Reading the interface of a minibinder against a ferredoxin domain

The starting design was a largely helical minibinder of 74 residues, modelled against a (2Fe-2S) ferredoxin domain-containing protein from unclassified Acidobacteriota. All structures and binding effects described here were predicted, and none were measured.

Target sequence: MPRVFRKQVLVCTSEGEGKCASKGSLEVFQKFRDEVKARNLADIIVTKLGCTGQHPTGPTVVIHPDGLWYQRVTPDVVVEIIEQHLVGGKPVERLINPEMKVTG

Starting binder sequence: SSRRAWRRAVRKGKAIMAEKGLVATEELVDEMLRMFLPMSPKQLVEMVKDTDPEMREYILSMALMVANGLVPAS

Co-folded model of the target and the binder:
């Protein structure tokens, strides 16, 4: 059966010293997967992604199709992102990476 | 035109995902390709290497479209 999805959550988990994995990004990825599953949010795909170059501000989470880049994401804010942004439609502004912020 | 080339790349990316059983909007595919645009070939290879195995094939295919200049860089 095809899986129809609305949003993709991309968690950068590059390994190595100073990279996202050493800053806890794998725990963030696991938290996203677990919480999305627990809520039966079948229209959201959580993907472990390789390095996107944003190591200093990791853990990095990117939301498509929004084009939003969250920085310094920890497991304790994952539920906030899911409920406020992914379900509620309102980005968590304080976590947006200002260097990756899309302004029109 | 570069807009037509871009739309063709988006449609191809969507088709690639559909072959893996993933139905995404064109908007989502568009944004994924835009994420790859500023990345060098070396950065793209490193990203793909650490990407989930089940997602790696379609991400690689789309990254290669960008790296090979099948979509406008500007």
């Amino acid at each position: 059966m095809p899986r129809v999805f609305r949003k993709q959550v991309l968690v950068c988990t590059s390994e190595g010293e100073g990279k996202c994995a050493s800053k806890g990004s794998l725990e963030v990825f696991q938290k996203f997967r677990d919480e999305v599953k627990a809520r039966n949010l079948a229209d959201i795909i959580v993907t472990k992604l390789g390095c996107t170059g944003q190591h200093p501000t990791g853990p990095t989470v990117v939301i498509h199709p929004d084009g939003l880049w969250y920085q310094r994401v920890t497991p304790d804010v994952v539920v906030e992102i899911i409920e406020q942004h992914l379900v509620g439609g309102k980005p968590v502004e304080r976590l947006i990476n200002p260097e990756m912020k899309v302004t029109g | 035109s570069s807009r037509r080339a871009w739309r063709r790349a988006v449609r191809k990316g969507k088709a690639i995902m559909a072959e893996k059983g993933l139905v995404a909007t064109e908007e989502l595919v568009d944004e994924m390709l835009r994420m790859f645009l500023p990345m060098s070939p070396k950065q793209l290879v490193e990203m793909v290497k650490d990407t989930d195995p089940e997602m790696r094939e379609y991400i690689l295919s789309m990254a290669l479209m960008v790296a090979n200049g099948l979509v406008p860089a500007s």

The binder sat across the target's sheet. A short binder strand around Val23 paired with the backbone of target Arg3 and Phe5, while its second helix lay over target Leu10, His64, Pro65 and Trp69. Its third and fourth helices and the loop between them followed the target from Ile45 to Gly50.

Trial 1 changed binder glutamate 31 to isoleucine. The glutamate, in the second helix, had rested against target His64, Pro65 and Gly67. The variant badly underperformed the start in silico, could not be placed reliably, and was dropped. A branched hydrocarbon may fit poorly beside a histidine and exposed backbone.

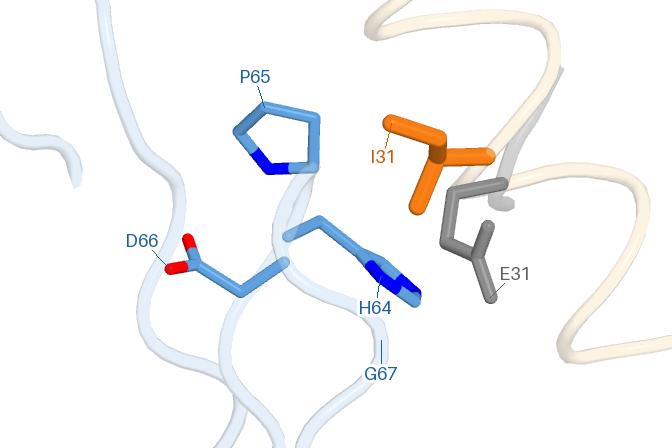
Glutamate 31 (gray) to isoleucine (orange), overlaid on the earlier pose, with target His64, Pro65, Asp66 and Gly67 in blue. Dashes in these pictures mark polar contacts in a single prediction; only those that persist from model to model count as bonds in the text.

Trial 2 changed the same glutamate 31 to serine. This was predicted to be beneficial and became the current lead. Ser31 hydrogen-bonded to target His64 and the backbone of Pro65 and Gly67, probably because a small hydroxyl could approach those groups closely.

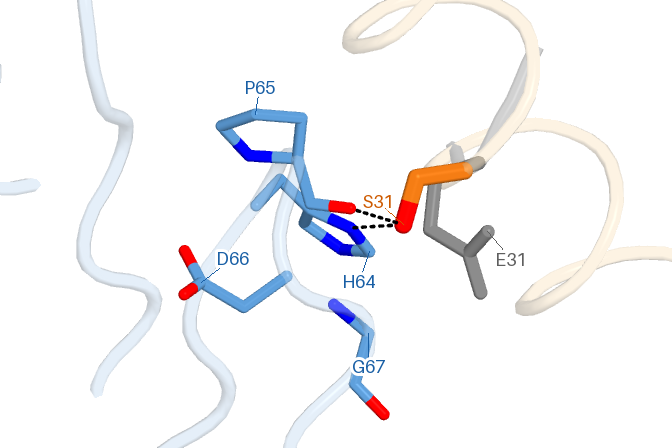
Glutamate 31 to serine, with target His64, Pro65, Asp66 and Gly67.

Trial 3 combined methionine 35 to aspartate with glutamate 46 to aspartate. The methionine had covered target Leu10, Val62, His64 and Trp69, while the glutamate only grazed Gly50 and Cys51. The pair underperformed the current lead in silico. Asp35 hydrogen-bonded to target His64 and Trp69 but left Leu10 and Val62. Putting a charge on that greasy patch was the likelier cost, though neither substitution was tested alone.

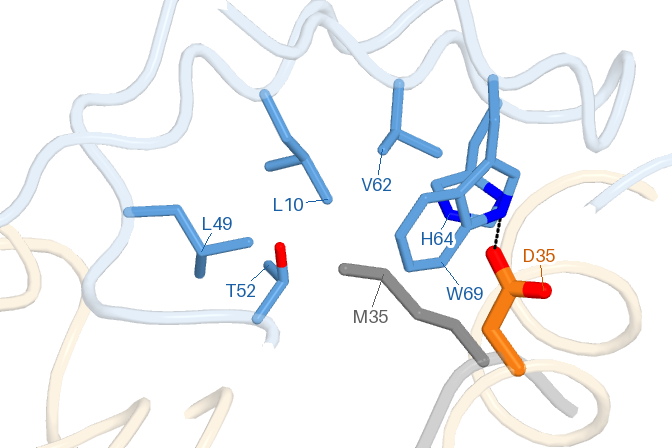
Methionine 35 to aspartate, with target Leu10, Val62, His64 and Trp69.

Trial 4 changed threonine 51 to serine, in a binder loop where the threonine touched target Leu49 and hydrogen-bonded to the Gly50 backbone. The prediction was neutral, so threonine stayed. Serine kept the Leu49 contact without the hydrogen bond, suggesting that the bond contributed little.

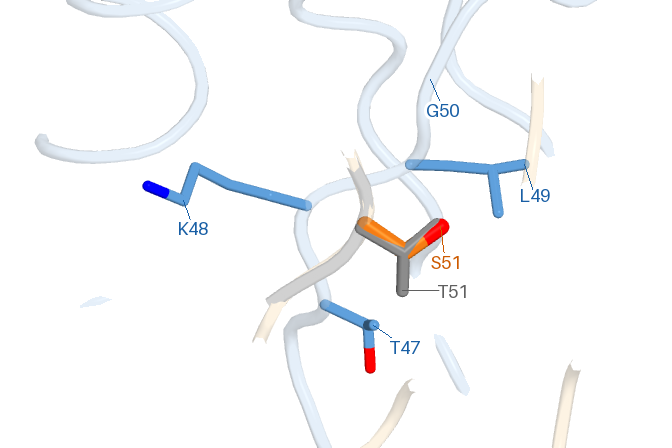
Threonine 51 to serine, with target Leu49 and Gly50.

Trial 5 paired glutamate 27 to serine with methionine 47 to phenylalanine. The glutamate had leaned on target Pro65; the methionine, in the third helix, had lain against Leu49 and Gly50, with a backbone bond to the latter. Together they were predicted to be deleterious. Ser27 scarcely reached the proline, and Phe47 kept only Leu49, which binder Thr51 no longer touched. A rigid ring may have unsettled this edge, but either change could have mattered.

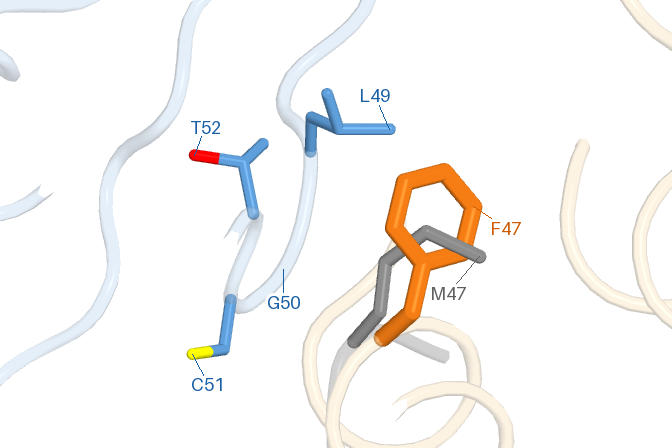
Methionine 47 to phenylalanine, with target Leu49, Gly50 and Cys51.

Trial 6 introduced threonine 51 to tyrosine and methionine 55 to tryptophan, replacing the loop residue beside target Leu49 and a fourth-helix residue resting on Thr47. In silico, the current lead outperformed this variant. Tyr51 lost the bond to target Gly50 but added Thr47, and Trp55 spread onto Gln8 and Ile45. The broader contact did not explain the decline.

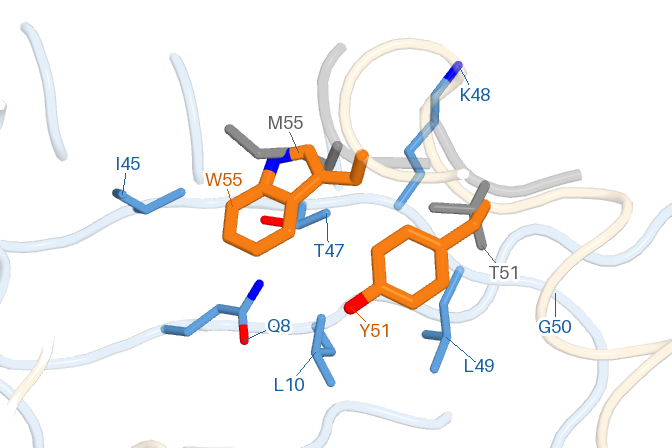
Threonine 51 to tyrosine and methionine 55 to tryptophan, with target Gln8, Ile45, Thr47 and Leu49.

Trial 7 changed aspartate 52 to tryptophan and methionine 55 to tyrosine. The loop aspartate had held target Lys48 through backbone hydrogen bonds and a salt bridge, next to the methionine's contact with Thr47. The predicted effect was strongly deleterious. Trp52 kept the backbone pairing and reached target Phe29, and Tyr55 added Ile45, but the salt bridge was gone. Losing that charge pair was a plausible cause, although the tyrosine may have contributed.

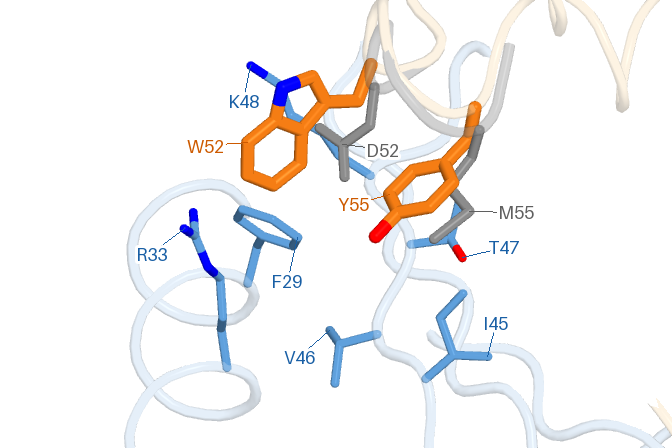
Aspartate 52 to tryptophan and methionine 55 to tyrosine, with target Phe29, Ile45, Thr47 and Lys48.

Trial 8 changed methionine 32 to tyrosine, where the second helix met target Gln8 and His64. It came out neutral in silico and was not kept. Tyr32 hydrogen-bonded to target Gln8 and reached Leu10, while binder Val23 lost its backbone bond to target Phe5. Gain and loss may have cancelled.

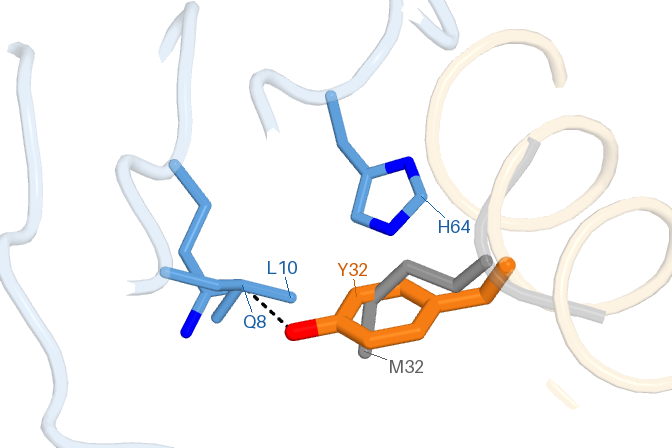
Methionine 32 to tyrosine, with target Gln8, Leu10 and His64.

Trial 9 took serine 31 to glutamine and methionine 32 to phenylalanine. Both had touched target His64, and the serine also bonded to the nearby loop backbone. The combination was predicted to be severely deleterious, and no dependable binding arrangement emerged. Since glutamate at 31 and tyrosine at 32 had each been accommodated, neither size alone explained it; two enlarged neighbours may have crowded the histidine.

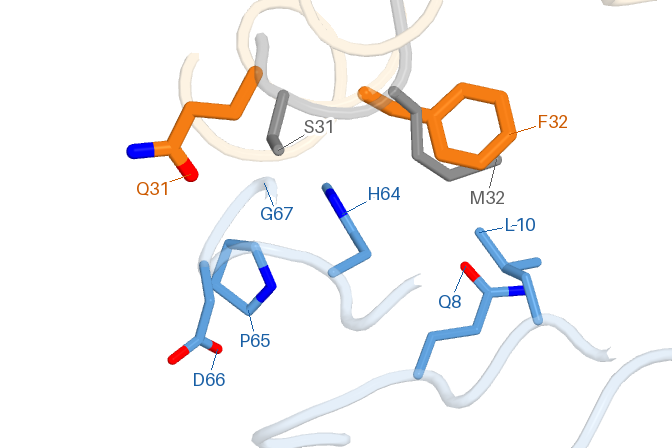
Serine 31 to glutamine and methionine 32 to phenylalanine, with target Gln8, His64, Pro65 and Gly67.

Trial 10 combined alanine 24 to proline with leucine 28 to asparagine. The alanine, on the binder strand, had touched target Phe5, and the leucine had spanned Phe5, Lys7, His64 and Pro65. This variant underperformed by a wide margin in silico, with its position on the target left uncertain. Proline could have constrained the strand, or asparagine could have removed needed nonpolar packing.

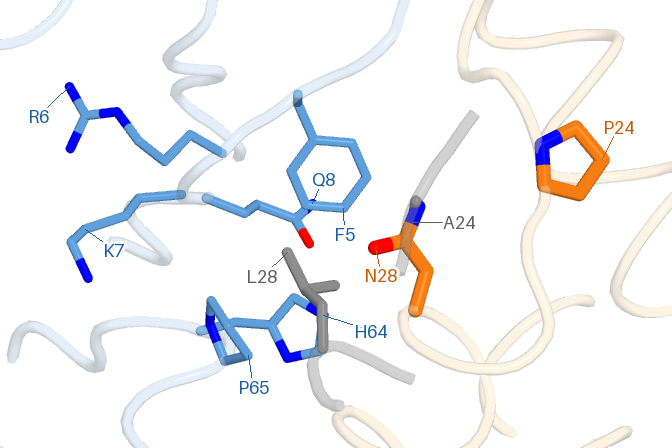
Leucine 28 to asparagine and alanine 24 to proline, with target Phe5, Lys7, His64 and Pro65.

Trial 11 changed valine 23 to isoleucine and aspartate 52 to isoleucine. The valine had paired with target Arg3 and Phe5 and touched Val4; the aspartate had gripped Lys48. The pair was predicted to be deleterious. Ile23 preserved the pairing and added target Pro2, whereas Ile52 made no lasting contact and binder Thr51 lost its bond to target Gly50. Suspicion again fell on removing the aspartate, though it was not isolated.

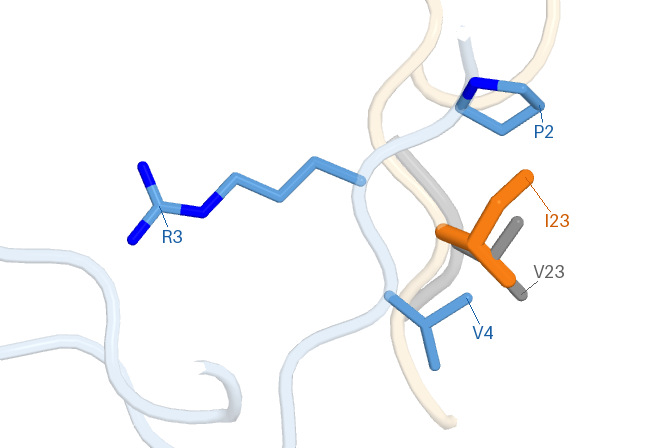
Valine 23 to isoleucine, with target Pro2, Arg3 and Val4.

Trial 12 tried alanine 24 to proline, beside target Phe5, with serine 61 to aspartate, at a fourth-helix position lacking stable target contact. The variant outperformed the current lead in silico and replaced it. Pro24 stayed against Phe5, now joined by binder Leu22, while Asp61 remained unengaged. Proline may have steadied the strand's end, but the credit could not be divided. Its acceptance here pointed to asparagine as the likelier problem in trial 10.

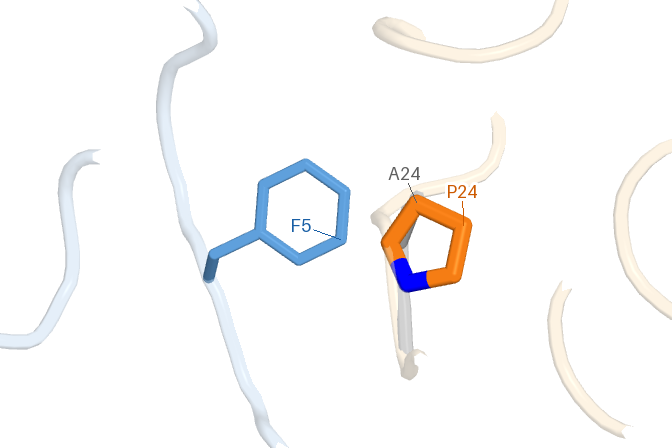
Alanine 24 to proline, with target Phe5.

Trial 13 made two substitutions, leucine 28 to valine and threonine 51 to valine. The leucine had bridged target Phe5, Lys7, His64 and Pro65, and the threonine had met Leu49 and Gly50. A beneficial effect was predicted, and both entered the current lead. Val28 contacted target Arg6, Lys7 and His64, and Val51 retained Leu49. Binder Thr25 gained a backbone bond to target Phe5, while Ser31 lost its bond to target Gly67. Perhaps a smaller nonpolar residue at 28 let the strand pairing extend, though either valine could have helped.

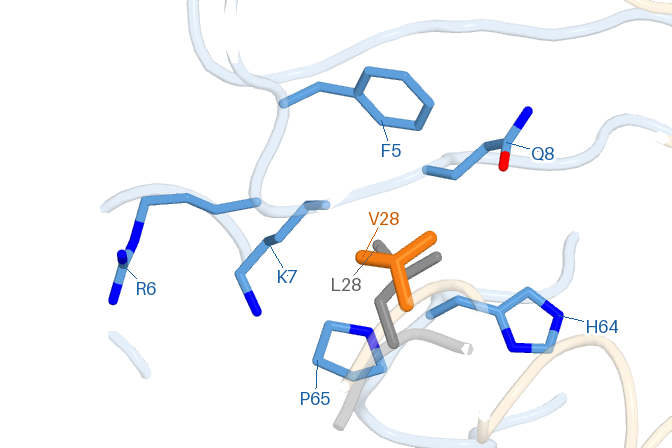
Leucine 28 to valine, with target Phe5, Arg6, Lys7 and His64.

Trial 14 changed only valine 23 to leucine. The valine now touched target Pro2 while pairing with Arg3 and Phe5. Leucine underperformed in silico, despite keeping all of this and adding target Val4. The contacts offered no explanation, though valine's greater preference for strands might.

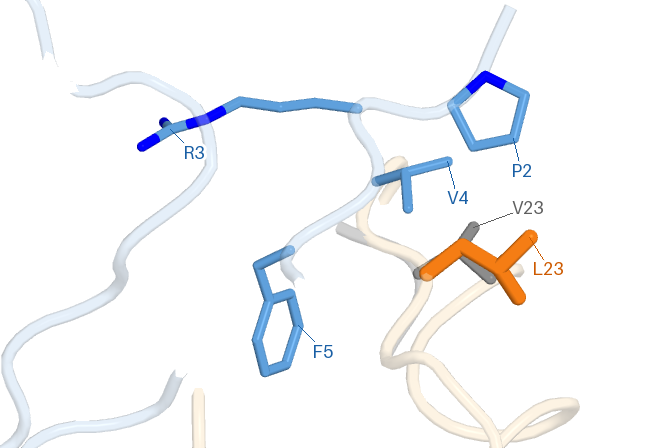
Valine 23 to leucine, with target Pro2, Arg3, Val4 and Phe5.

Trial 15 joined glycine 21 to glutamine with glutamate 27 to methionine. The glycine, just before the binder strand, had made a backbone bond to target Arg3, and the glutamate had touched Pro65. The prediction was strongly deleterious. Met27 kept its contact, but Gln21 lost the bond and merely brushed target Pro2, and the salt bridge from binder Asp52 disappeared. The turn may have needed glycine's flexibility, although the methionine could not be cleared.

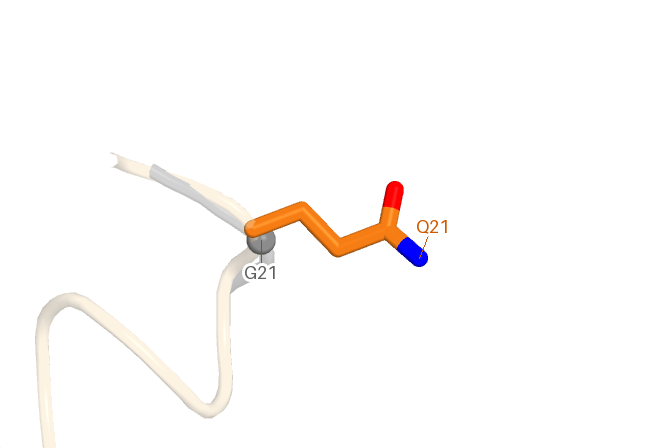
Glycine 21 to glutamine, with the earlier binder overlaid on the new pose and no target residue near enough to draw.

Trial 16 changed leucine 22 to tyrosine and methionine 32 to leucine. The strand leucine had lain on target Arg3 and Phe5, and the methionine by now on Leu10 and His64. The variant heavily underperformed the current lead in silico. Tyr22 added target Ile45, while Leu32 lost Leu10. Shorter reach at 32 or extra bulk at 22 might have been responsible.

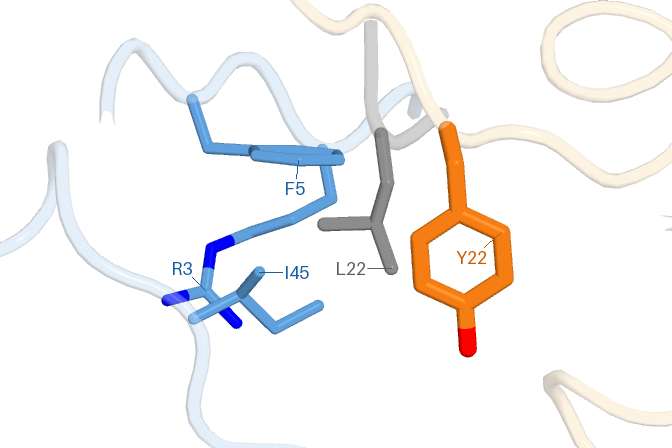
Leucine 22 to tyrosine, with target Arg3, Phe5 and Ile45.

Trial 17 paired valine 23 to alanine, at the strand position touching target Pro2, with methionine 55 to leucine, over target Thr47. This was predicted to be markedly deleterious. Ala23 kept its backbone bonds and traded target Pro2 for Val4, and Leu55 stayed on Thr47. Binder Val28 and Met32 lost target Lys7 and Leu10, respectively. These modest shifts did not clearly account for the drop, but alanine, like leucine, favors strands less than valine does.

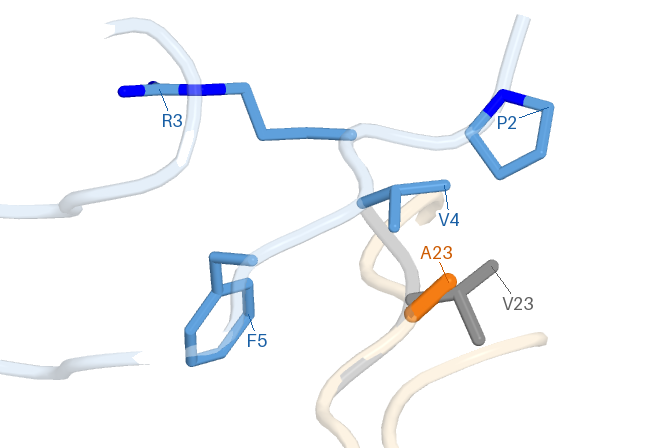
Valine 23 to alanine, with target Pro2, Arg3, Val4 and Phe5.

The best design was that of trial 13, carrying Pro24, Val28, Ser31, Val51 and Asp61. It far outperformed the start in silico, and its interface was predicted with confidence.

Final binder sequence: SSRRAWRRAVRKGKAIMAEKGLVPTEEVVDSMLRMFLPMSPKQLVEMVKDVDPEMREYILDMALMVANGLVPAS

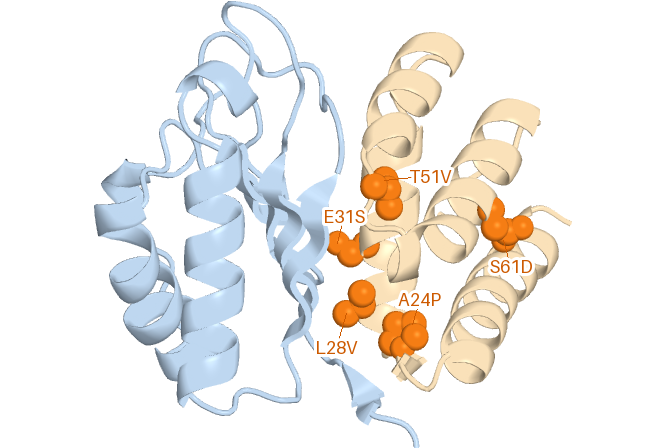
The final complex, with the target pale blue, the binder pale orange and the substituted side chains as orange spheres.

For this target, the predictions favored a binder strand paired with target Arg3 and Phe5, with glycine at binder position 21, leucine at 22, valine at 23 and proline at 24. Along the second helix, they favored a compact nonpolar residue at 28, a small hydroxyl at 31 facing target His64, and methionines at 32 and 35 over the patch around target Leu10. On the other flank, they favored methionine at 47 and a small residue at 51 against target Leu49, aspartate at 52 opposite target Lys48, and methionine at 55 on target Thr47.

The clearest things to avoid were isoleucine at binder position 31 and leucine at 23. Paired substitutions also argued, less directly, against polar residues at 28 and 35, losing the glycine at 21 or the charge at 52, and aromatic rings at 47, 51, 52 or 55. Extra contacts alone were a poor guide to predicted binding.